Antibody mutations at the interface with pyocin activator protein PrtN

The target was the pyocin activator protein PrtN from Pseudomonadota.

Target sequence: MVFPRYVNLEQARNVLAENGIELSHRQLKRAADLDAHGKRKLPFFVDPIDGRLKIDQHLLVDLYKSCQIDAQNNAHINAQSLKGTFDRKA

Starting antibody Fv, numbered sequentially along each chain: VH: QVQLVQSGAEVKKPGASVKVSCKGSGYTFKYRWMHWVRQAPGQRLEWIGSISPLEGIAKYNQKFKGRVTLTVDISASTAYMELSSLRSEDTAVYYCARDLFNFSLNGLDHWGQGTLVTVSS VL: DVVMTQSPLSLPVTPGEPASISCRSSQSLQDSDGINLLNWYLQKPGQSPQLLIYGASIRDSGVPDRFSGSGSGTDFTLKISRVEAEDVGVYYCMQTLFPPSTFGQGTKVEIK

Predicted structure:
């Protein structure tokens, strides 16, 4: 049985980099912190033992994979934006 | 491919409640915050609140706090907005909208078709 | 709440000509990292709103490059370089820096 691995901000940045996503510390911290509306883009939590932000590594990878499809679609749609217009229903 | 499909129009009397549903498809529903926005006839858009399906945490515009409840059913990929103690001023089209996934920026990148709620006596 | 003020409120245009819409906020929308948390939406007749621009200047995927956003702080502009018939509708700016997020009153663009 494999226990979940909780990772801190720097470890999470490394995990994302291993999956081809290069984020600065500042960019990742923005996604992990509460925004003006009180939400986190990435579901980090405050570890009750050391008071630091942590995230489940598996959750981080799964969440990124789901959003990778959206990012690929955005890039693909942008490259094909005129094709959809020309074809009327690409 | 991403679709947000809302429940049908509602006609309600003052004092009643309404519950609008929003079913998301074409993406991983539990990973994206869902927002609710309304538009009264001839008026500007107004943000109501948002909810994380994964975390079950809801945030509300203070204007609506106490009358609005946001919930989700992850297994059905459906978000709900319930508005209670309805008044004629609550007559509006109610939209669900998906949060833009961007590490630094915000936006509402896909919108449901809208649900007209009419409150009249 | 942050007040968003658009001008003009009504903008009749001739097809093929440029259009420009102003949005002003009662507070700076620039965060501590210099990012401007301002969006533009288009609501075509009988449709729900659609995202055009986020981060003041970034086009959403599928948005034609005739749409461009600019500005910072409290003053923002959406430009349409050559208006087409499909561009008619109401344009809204939205700030996302200060809760609650707030929208402008809208600019109705019509073909004359």
């Amino acid at each position: 049985m494999v226990f979940p691995r909780y990772v801190n901000l720097e470890q999470a940045r490394n995990v994302l980099a291993e999956n081809g996503i290069e984020l600065s510390h500042r960019q990742l911290k923005r996604a992990a912190d509460l925004d003006a509306h009180g939400k986190r883009k990435l579901p980090f939590f405050v570890d009750p033992i050391d008071g630091r932000l942590k995230i489940d590594q598996h959750l981080l990878v799964d969440l990124y994979k789901s959003c990778q499809i959206d990012a690929q679609n955005n890039a693909h749609i942008n490259a094909q934006s005129l094709k959809g217009t020309f074809d009327r229903k690409a | 491919q991403v679709q947000l499909v809302q429940s049908g129009a509602e006609v309600k009397k003052p004092g009643a409640s309404v519950k609008v549903s929003c079913k998301g498809s074409g993406y991983t529903f539990k990973y994206r915050w869902m927002h609710w926005v309304r538009q009264a006839p001839g008026q500007r858009l107004e943000w109501i609140g948002s909810i994380s399906p994964l975390e079950g945490i809801a945030k509300y515009n203070q204007k609506f706090k106490g009358r609005v409840t946001l919930t989700v059913d992850i297994s059905a990929s459906t978000a709900y907005m319930e508005l209670s103690s309805l008044r004629s001023e609550d007559t509006a089209v109610y939209y669900c909208a998906r949060d833009l996934f961007n590490f630094s920026l915000n936006g509402l990148d896909h919108w449901g078709q809208g649900t007209l709620v009419t409150v009249s006596s | 709440d942050v007040v968003m003020t658009q001008s003009p409120l009504s903008l009749p245009v001739t097809p093929g000509e440029p259009a420009s819409i102003s949005c002003r906020s009662s507070q700076s929308l620039q965060d501590s990292d210099g990012i401007n948390l301002l969006n533009w939406y288009l609501q075509k007749p009988g449709q729900s709103p659609q995202l055009l621009i986020y981060g003041a200047s970034i086009r959403d995927s599928g948005v034609p490059d005739r749409f461009s956003g600019s500005g910072s702080g409290t003053d923002f502009t959406l430009k349409i370089s050559r208006v087409e018939a499909e561009d008619v509708g109401v344009y809204y700016c939205m700030q996302t820096l200060f809760p609650p997020s707030t929208f402008g009153q809208g600019t109705k663009v019509e073909i004359k």

All structures and binding effects described here were predicted by computer, and none was measured.

Mutant 1 combined heavy-chain Arg32Tyr in CDR-H1 with Asn102Asp and Ser104Phe in CDR-H3. Arg32 and Asn102 had only grazed target Cys67 and Lys41, respectively, while Ser104 lay against target Arg30 and hydrogen-bonded to it. The mutant came out behind in the prediction, so the starting design remained the baseline. No reliable pose emerged, but phenylalanine lacks serine's hydroxyl and may have been too bulky beside the arginine.

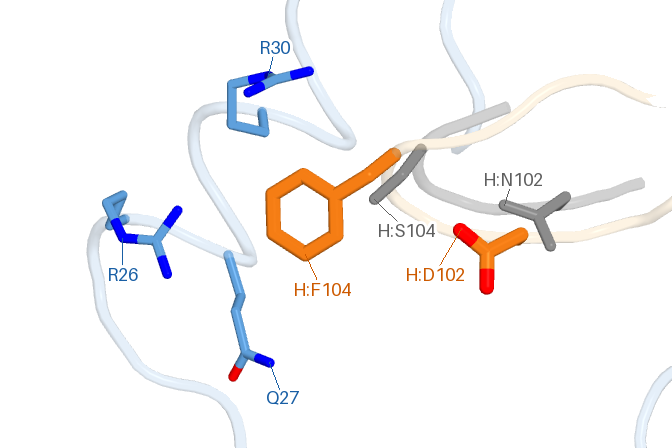
Heavy-chain Ser104Phe and Asn102Asp are shown with old side chains in gray, new ones in orange, and target Arg26, Gln27 and Arg30 in blue. In every panel, a dashed line is a polar contact in that particular model; the text counts only contacts that most of the models share.

Mutant 2 paired heavy-chain His35Trp in CDR-H1 with light-chain Leu97Phe in CDR-L3, where the old residues had brushed target Lys39 and Ala36, respectively. It was a poorer predicted binder and could not be placed with confidence. Both side chains grew, so crowding was a plausible cause.

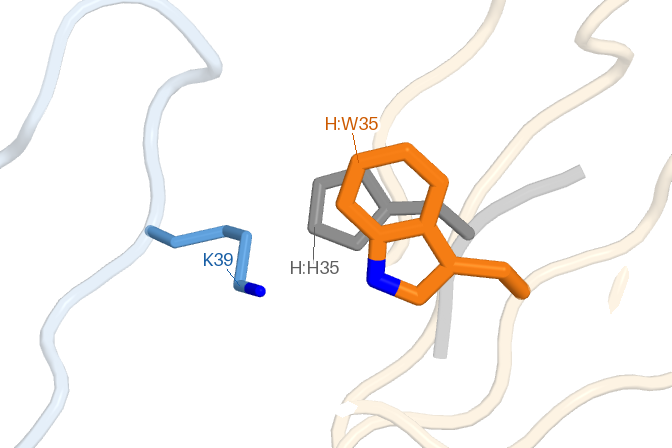
Heavy-chain His35Trp is shown with target Lys39.

Mutant 3 carried heavy-chain Arg98Gln and Phe103Leu, both in CDR-H3. Arg98 had no lasting target contact, whereas Phe103 rested on target Leu23, Ala31 and Leu42. This pair came out ahead in the prediction and became the baseline. In a shifted pose, Leu103 met target Leu23, Ala31 and Tyr64, heavy-chain Val2 reached target Asn74, and the backbone of heavy-chain Thr28 hydrogen-bonded to target Asp70. The smaller leucine may have fitted this hydrophobic patch better, although neither mutation was tested alone.

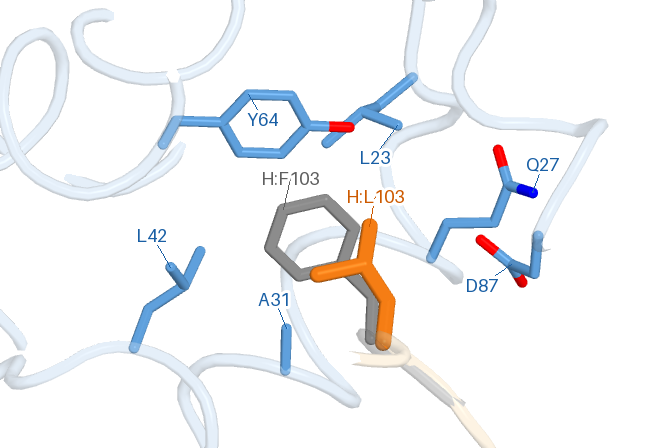
Heavy-chain Phe103Leu is shown with target Leu23, Ala31, Leu42 and Tyr64.

Mutant 4 altered CDR-L3 with light-chain Phe98His and Pro99Phe. Phe98 had no consistent partner, and Pro99 sat against target Ala36. The prediction put it behind the baseline, without a dependable pose. Proline restricts the backbone, so replacing it may have loosened the loop.

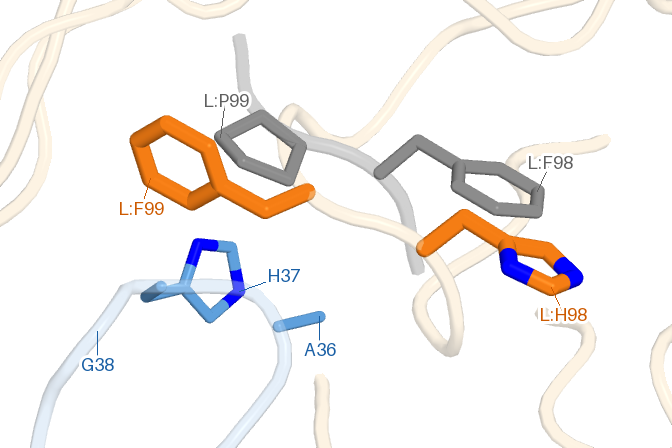
Light-chain Pro99Phe and Phe98His are shown with target Ala36, His37 and Gly38.

Mutant 5 joined heavy-chain Tyr31Arg in CDR-H1 to light-chain Leu97Asn. Tyr31 had covered target Leu59, Asp62, Leu63 and Ser66 and hydrogen-bonded to Asp62, while Leu97 skimmed target Ala36. The result was a far poorer predicted binder of uncertain placement. Arginine could in principle pair with the aspartate, but probably made a poor substitute for an aromatic ring against the leucines.

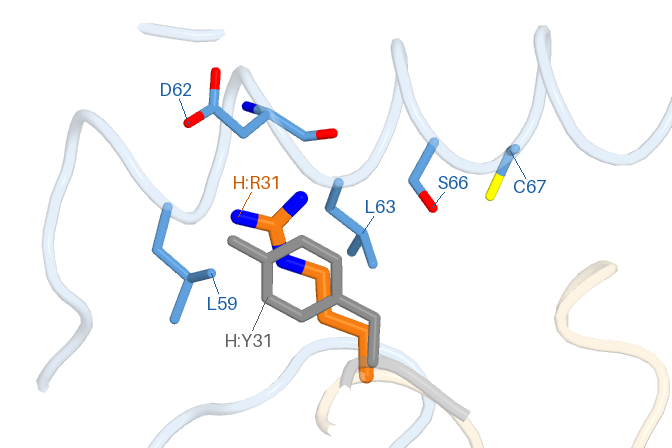
Heavy-chain Tyr31Arg is shown with target Leu59, Asp62, Leu63 and Ser66.

Mutant 6 introduced heavy-chain Leu54Met in CDR-H2 and light-chain Pro99Asn. Leu54 had touched target Pro43 and Leu59, and Pro99 target Ala36. It fell far behind in the prediction, with no trustworthy pose. Both replacements were more flexible, which may have made close packing harder to maintain.

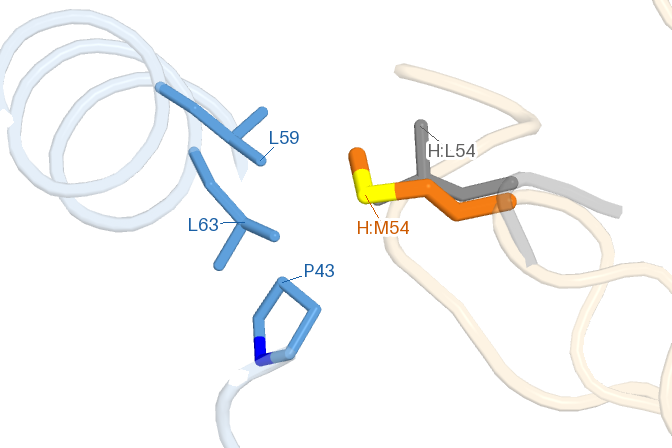
Heavy-chain Leu54Met is laid onto the baseline pose with target Pro43, Leu59 and Leu63.

Mutant 7 combined heavy-chain Ser50Glu, at a CDR-H2 position without a stable target contact, and light-chain Pro99Ile, beside target Ala36. It was a much poorer predicted binder, and its contacts were unresolved. The lost proline ring or a poorly accommodated new charge could have been responsible.

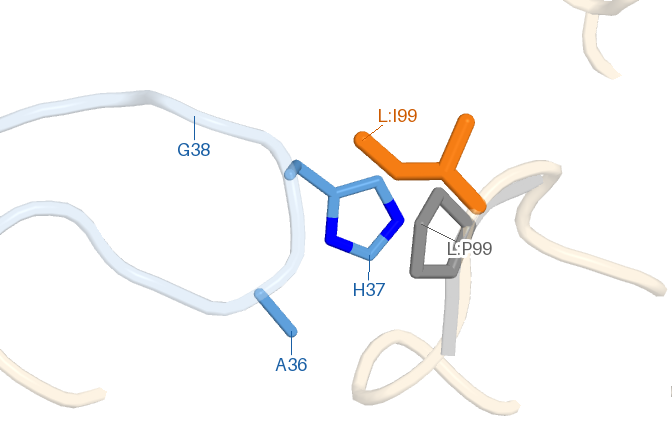
Light-chain Pro99Ile is laid onto the baseline pose with target Ala36, His37 and Gly38.

Mutant 8 carried heavy-chain Asn102Glu and the light-chain framework mutation Tyr54Asn. The backbone of Asn102 had hydrogen-bonded to target Lys41, while Tyr54 made no regular contact. The mutant came out far behind in the prediction and lacked a convincing pose. The contacts did not explain this, since glutamate could make the same backbone bond.

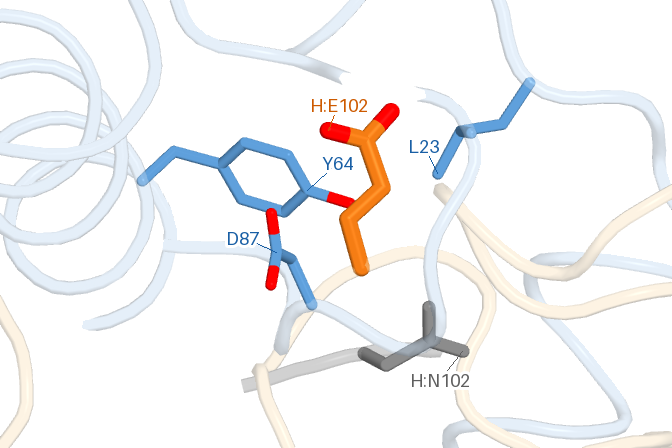
Heavy-chain Asn102Glu is shown with target Leu23, Tyr64 and Asp87.

Mutant 9 brought in heavy-chain Gly26Ser in CDR-H1 and Phe101Pro in CDR-H3. Gly26 had lightly touched target Asp70 and Asn74, and Phe101 lay on target Leu63, Tyr64 and Cys67. It was a better predicted binder, and both mutations entered the baseline. The pose moved, leaving Pro101 against target Cys67 and Asp70 and Ser26 without a steady partner. Heavy-chain Arg32 hydrogen-bonded to the backbone of target Ser66, heavy-chain Gln98 bonded to target Asp70, and heavy-chain Leu103 reached target Leu63. These gains may have outweighed the loss of the heavy-chain Val2 contact and the hydrogen bonds from heavy-chain Thr28 and Tyr31.

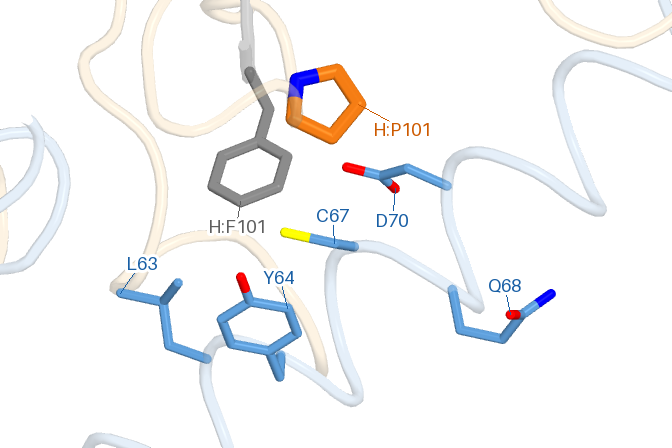
Heavy-chain Phe101Pro is shown with target Leu63, Tyr64, Cys67 and Asp70.

Mutant 10 paired heavy-chain Pro101Phe with light-chain Phe98His. Pro101 had rested on target Cys67 and Asp70, and Phe98 just reached target His37. The prediction placed it far behind and gave no firm pose. Perhaps the arrangement adopted with proline did not readily take the large ring back.

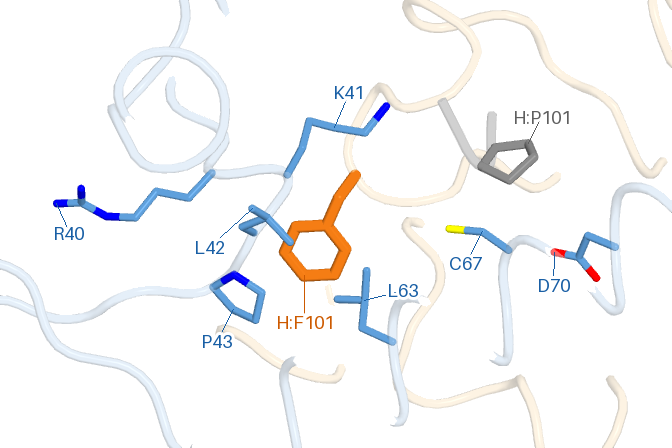
Heavy-chain Pro101Phe is laid onto the baseline pose with target residues including Leu63, Cys67 and Asp70.

Mutant 11 combined heavy-chain Pro101Phe with light-chain Pro99Phe, replacing one proline on target Cys67 and Asp70 and another on target Ala36 and His37. This was a far poorer predicted binder. Phe101 lay on target Leu59 and Leu63, and Phe99 kept only His37. Light-chain Phe98 and Ser101 gained hydrogen bonds to that histidine, but heavy-chain Tyr31 left target Ser66. Target Lys41 also lost its salt bridge to heavy-chain Asp99 and its bond to the heavy-chain Leu100 backbone, losses that the new contacts apparently did not repay.

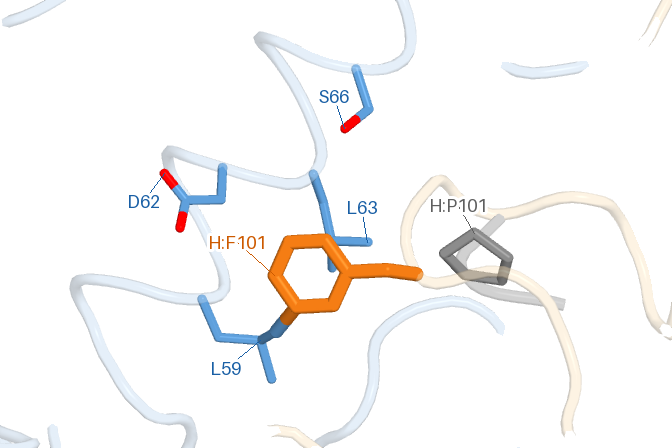
Heavy-chain Pro101Phe is shown with target Leu59, Asp62, Leu63 and Ser66, with the baseline antibody laid onto the new pose.

Mutant 12 gathered heavy-chain Pro101Phe, at target Cys67 and Asp70, with light-chain Phe98His and Pro99Phe, at the target loop bearing Ala36 and His37. It came out behind in the prediction by a wide margin. In an altered pose, Phe101 touched only Cys67, while the mutated light-chain positions kept their partners. Heavy-chain Trp33 gained target Gly38, and heavy-chain Trp47 and Lys59 gained target His37. However, heavy-chain Tyr31, Arg32 and Gln98 lost contacts with target Asp62, Ser66 and Asp70, respectively, suggesting a poor trade of helix contacts for loop contacts.

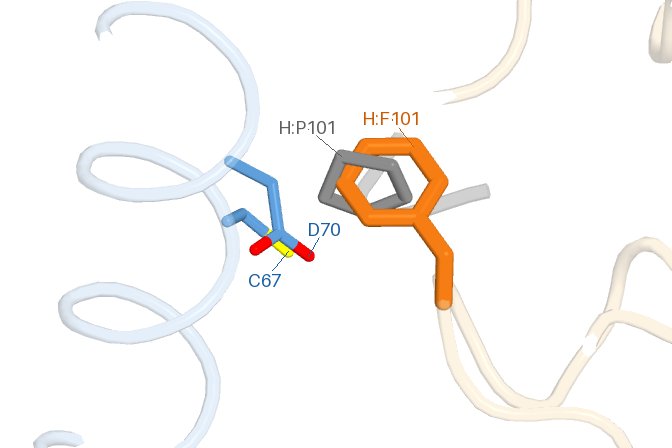
Heavy-chain Pro101Phe is shown with target Cys67 and Asp70.

Mutant 13 carried heavy-chain Gln98Arg and light-chain Pro99Phe. Gln98 had hydrogen-bonded to target Asp70, and Pro99 touched target Ala36 and His37. It was a much poorer predicted binder with no settled pose. Suspicion fell on the proline's removal, a feature of several earlier setbacks, though always alongside other mutations.

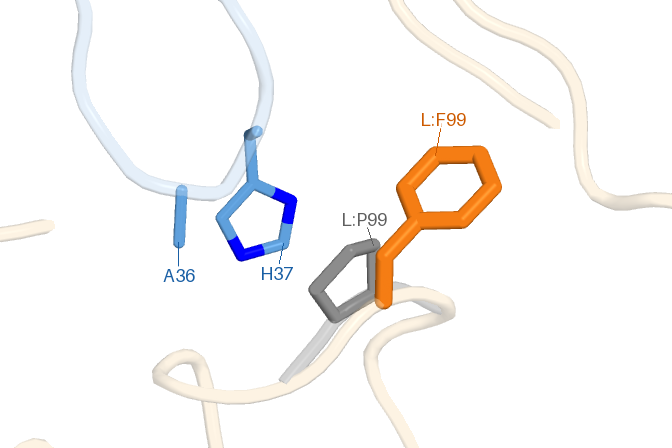
Light-chain Pro99Phe is laid onto the baseline pose with target Ala36 and His37.

Mutant 14 lengthened two side chains through heavy-chain Asn106Gln in CDR-H3 and light-chain Asp31Glu in CDR-L1. Asn106 had hydrogen-bonded to target Asp35 and Lys39, and Asp31 grazed target Arg30. In the prediction it landed far behind, and its pose was uncertain. The chemical groups were unchanged, so the extra length may have misplaced them.

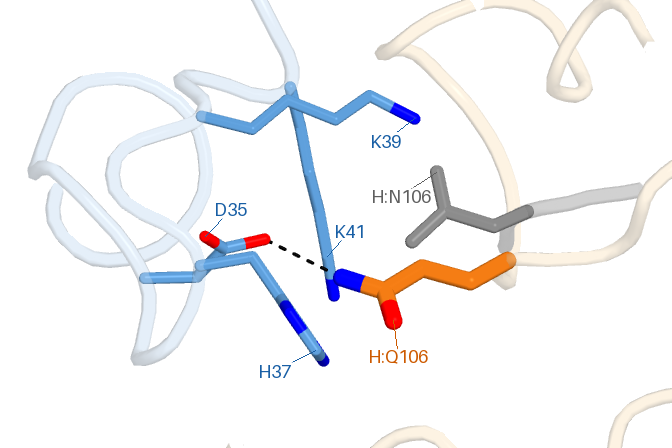
Heavy-chain Asn106Gln is shown with target Asp35, His37, Lys39 and Lys41.

Mutant 15 combined heavy-chain Gln98Arg and Pro101Phe with light-chain Phe98His. Gln98 had bonded to target Asp70, Pro101 lay on target Cys67 and Asp70, and Phe98 brushed target His37. It came out far ahead in the prediction and became the baseline. The pose shifted, with Arg98 forming a salt bridge to target Asp70 and Phe101 covering target Leu63, Tyr64 and Cys67, while His98 stayed marginal. Heavy-chain Tyr31, Trp47 and Leu103 picked up contacts with target Asp62, His37 and Leu23, respectively. Heavy-chain Thr28 and Arg32 let go of target Ser66, and heavy-chain Asp99 lost its bridge to target Lys41.

Only heavy-chain Gln98Arg separated this design from mutant 10, so arginine made the difference in this setting. Its salt bridge may have anchored a pose that suited the phenylalanine. The benefit seemed to depend on context, since arginine had been removed in mutant 3 and had not rescued mutant 13.

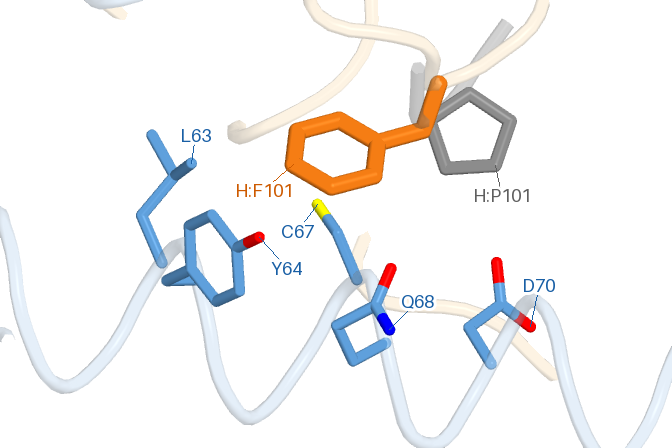
Heavy-chain Pro101Phe is shown with target Leu63, Tyr64, Cys67 and Asp70.

Mutant 16 introduced light-chain Asp31Ser in CDR-L1 and Ser101Gln in CDR-L3. Asp31 had formed a salt bridge with target Arg30, and Ser101 hydrogen-bonded to target His37 through both backbone and side chain. It was a far poorer predicted binder and could not be reliably positioned. Serine could not supply the lost charge, and glutamine was possibly too long for the histidine.

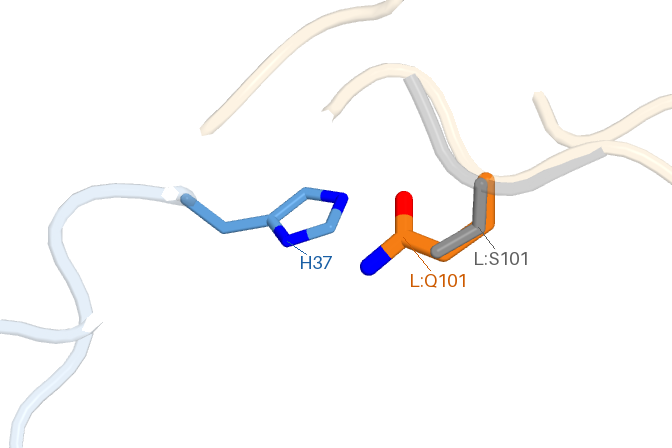
Light-chain Ser101Gln is laid onto the baseline pose with target His37.

Mutant 17 paired heavy-chain Glu55His in CDR-H2 with light-chain His98Ser. Glu55 had leaned on target Pro43, and His98 scarcely met target His37. The prediction left it far behind, with no clear pose. These modest contacts did not account for so large a drop.

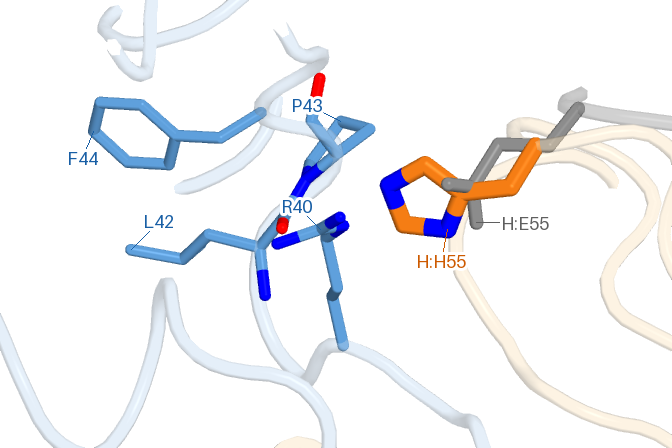
Heavy-chain Glu55His is laid onto the baseline pose with target Arg40, Leu42, Pro43 and Phe44.

The best design overall was mutant 15, a far better predicted binder than the start. Its net changes were heavy-chain Gly26Ser and Phe103Leu and light-chain Phe98His.

Final sequence: VH: QVQLVQSGAEVKKPGASVKVSCKGSSYTFKYRWMHWVRQAPGQRLEWIGSISPLEGIAKYNQKFKGRVTLTVDISASTAYMELSSLRSEDTAVYYCARDLFNLSLNGLDHWGQGTLVTVSS VL: DVVMTQSPLSLPVTPGEPASISCRSSQSLQDSDGINLLNWYLQKPGQSPQLLIYGASIRDSGVPDRFSGSGSGTDFTLKISRVEAEDVGVYYCMQTLHPPSTFGQGTKVEIK

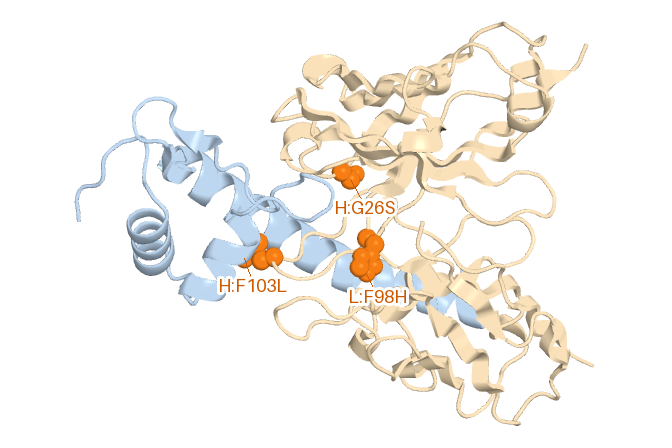
The final complex is shown with the target in pale blue, the antibody in pale orange and side chains that differ from the start as orange spheres.

The predictions favored hydrophobic packing surrounded by matched charges. Heavy-chain Tyr31 and Phe101 laid aromatic rings on the target helix around Leu63, while heavy-chain Leu54 and Leu103 supplied aliphatic contacts near target Pro43 and Leu23. Positive heavy-chain Arg32 and Arg98 met target Asp70, negative light-chain Asp31 and Asp33 met target Arg30, and heavy-chain Asp99 paired with target Lys39.

Along the target loop from Ala36 to Lys41, the predictions preferred compact residues, namely light-chain Pro99 and Ser101 and heavy-chain Asn106. They disfavored mutants that replaced that proline, enlarged the short polar side chains or removed the heavy-chain Tyr31 ring, although each such change came with others. Heavy-chain positions 98 and 101 appeared best chosen together, with arginine and phenylalanine the favored pair.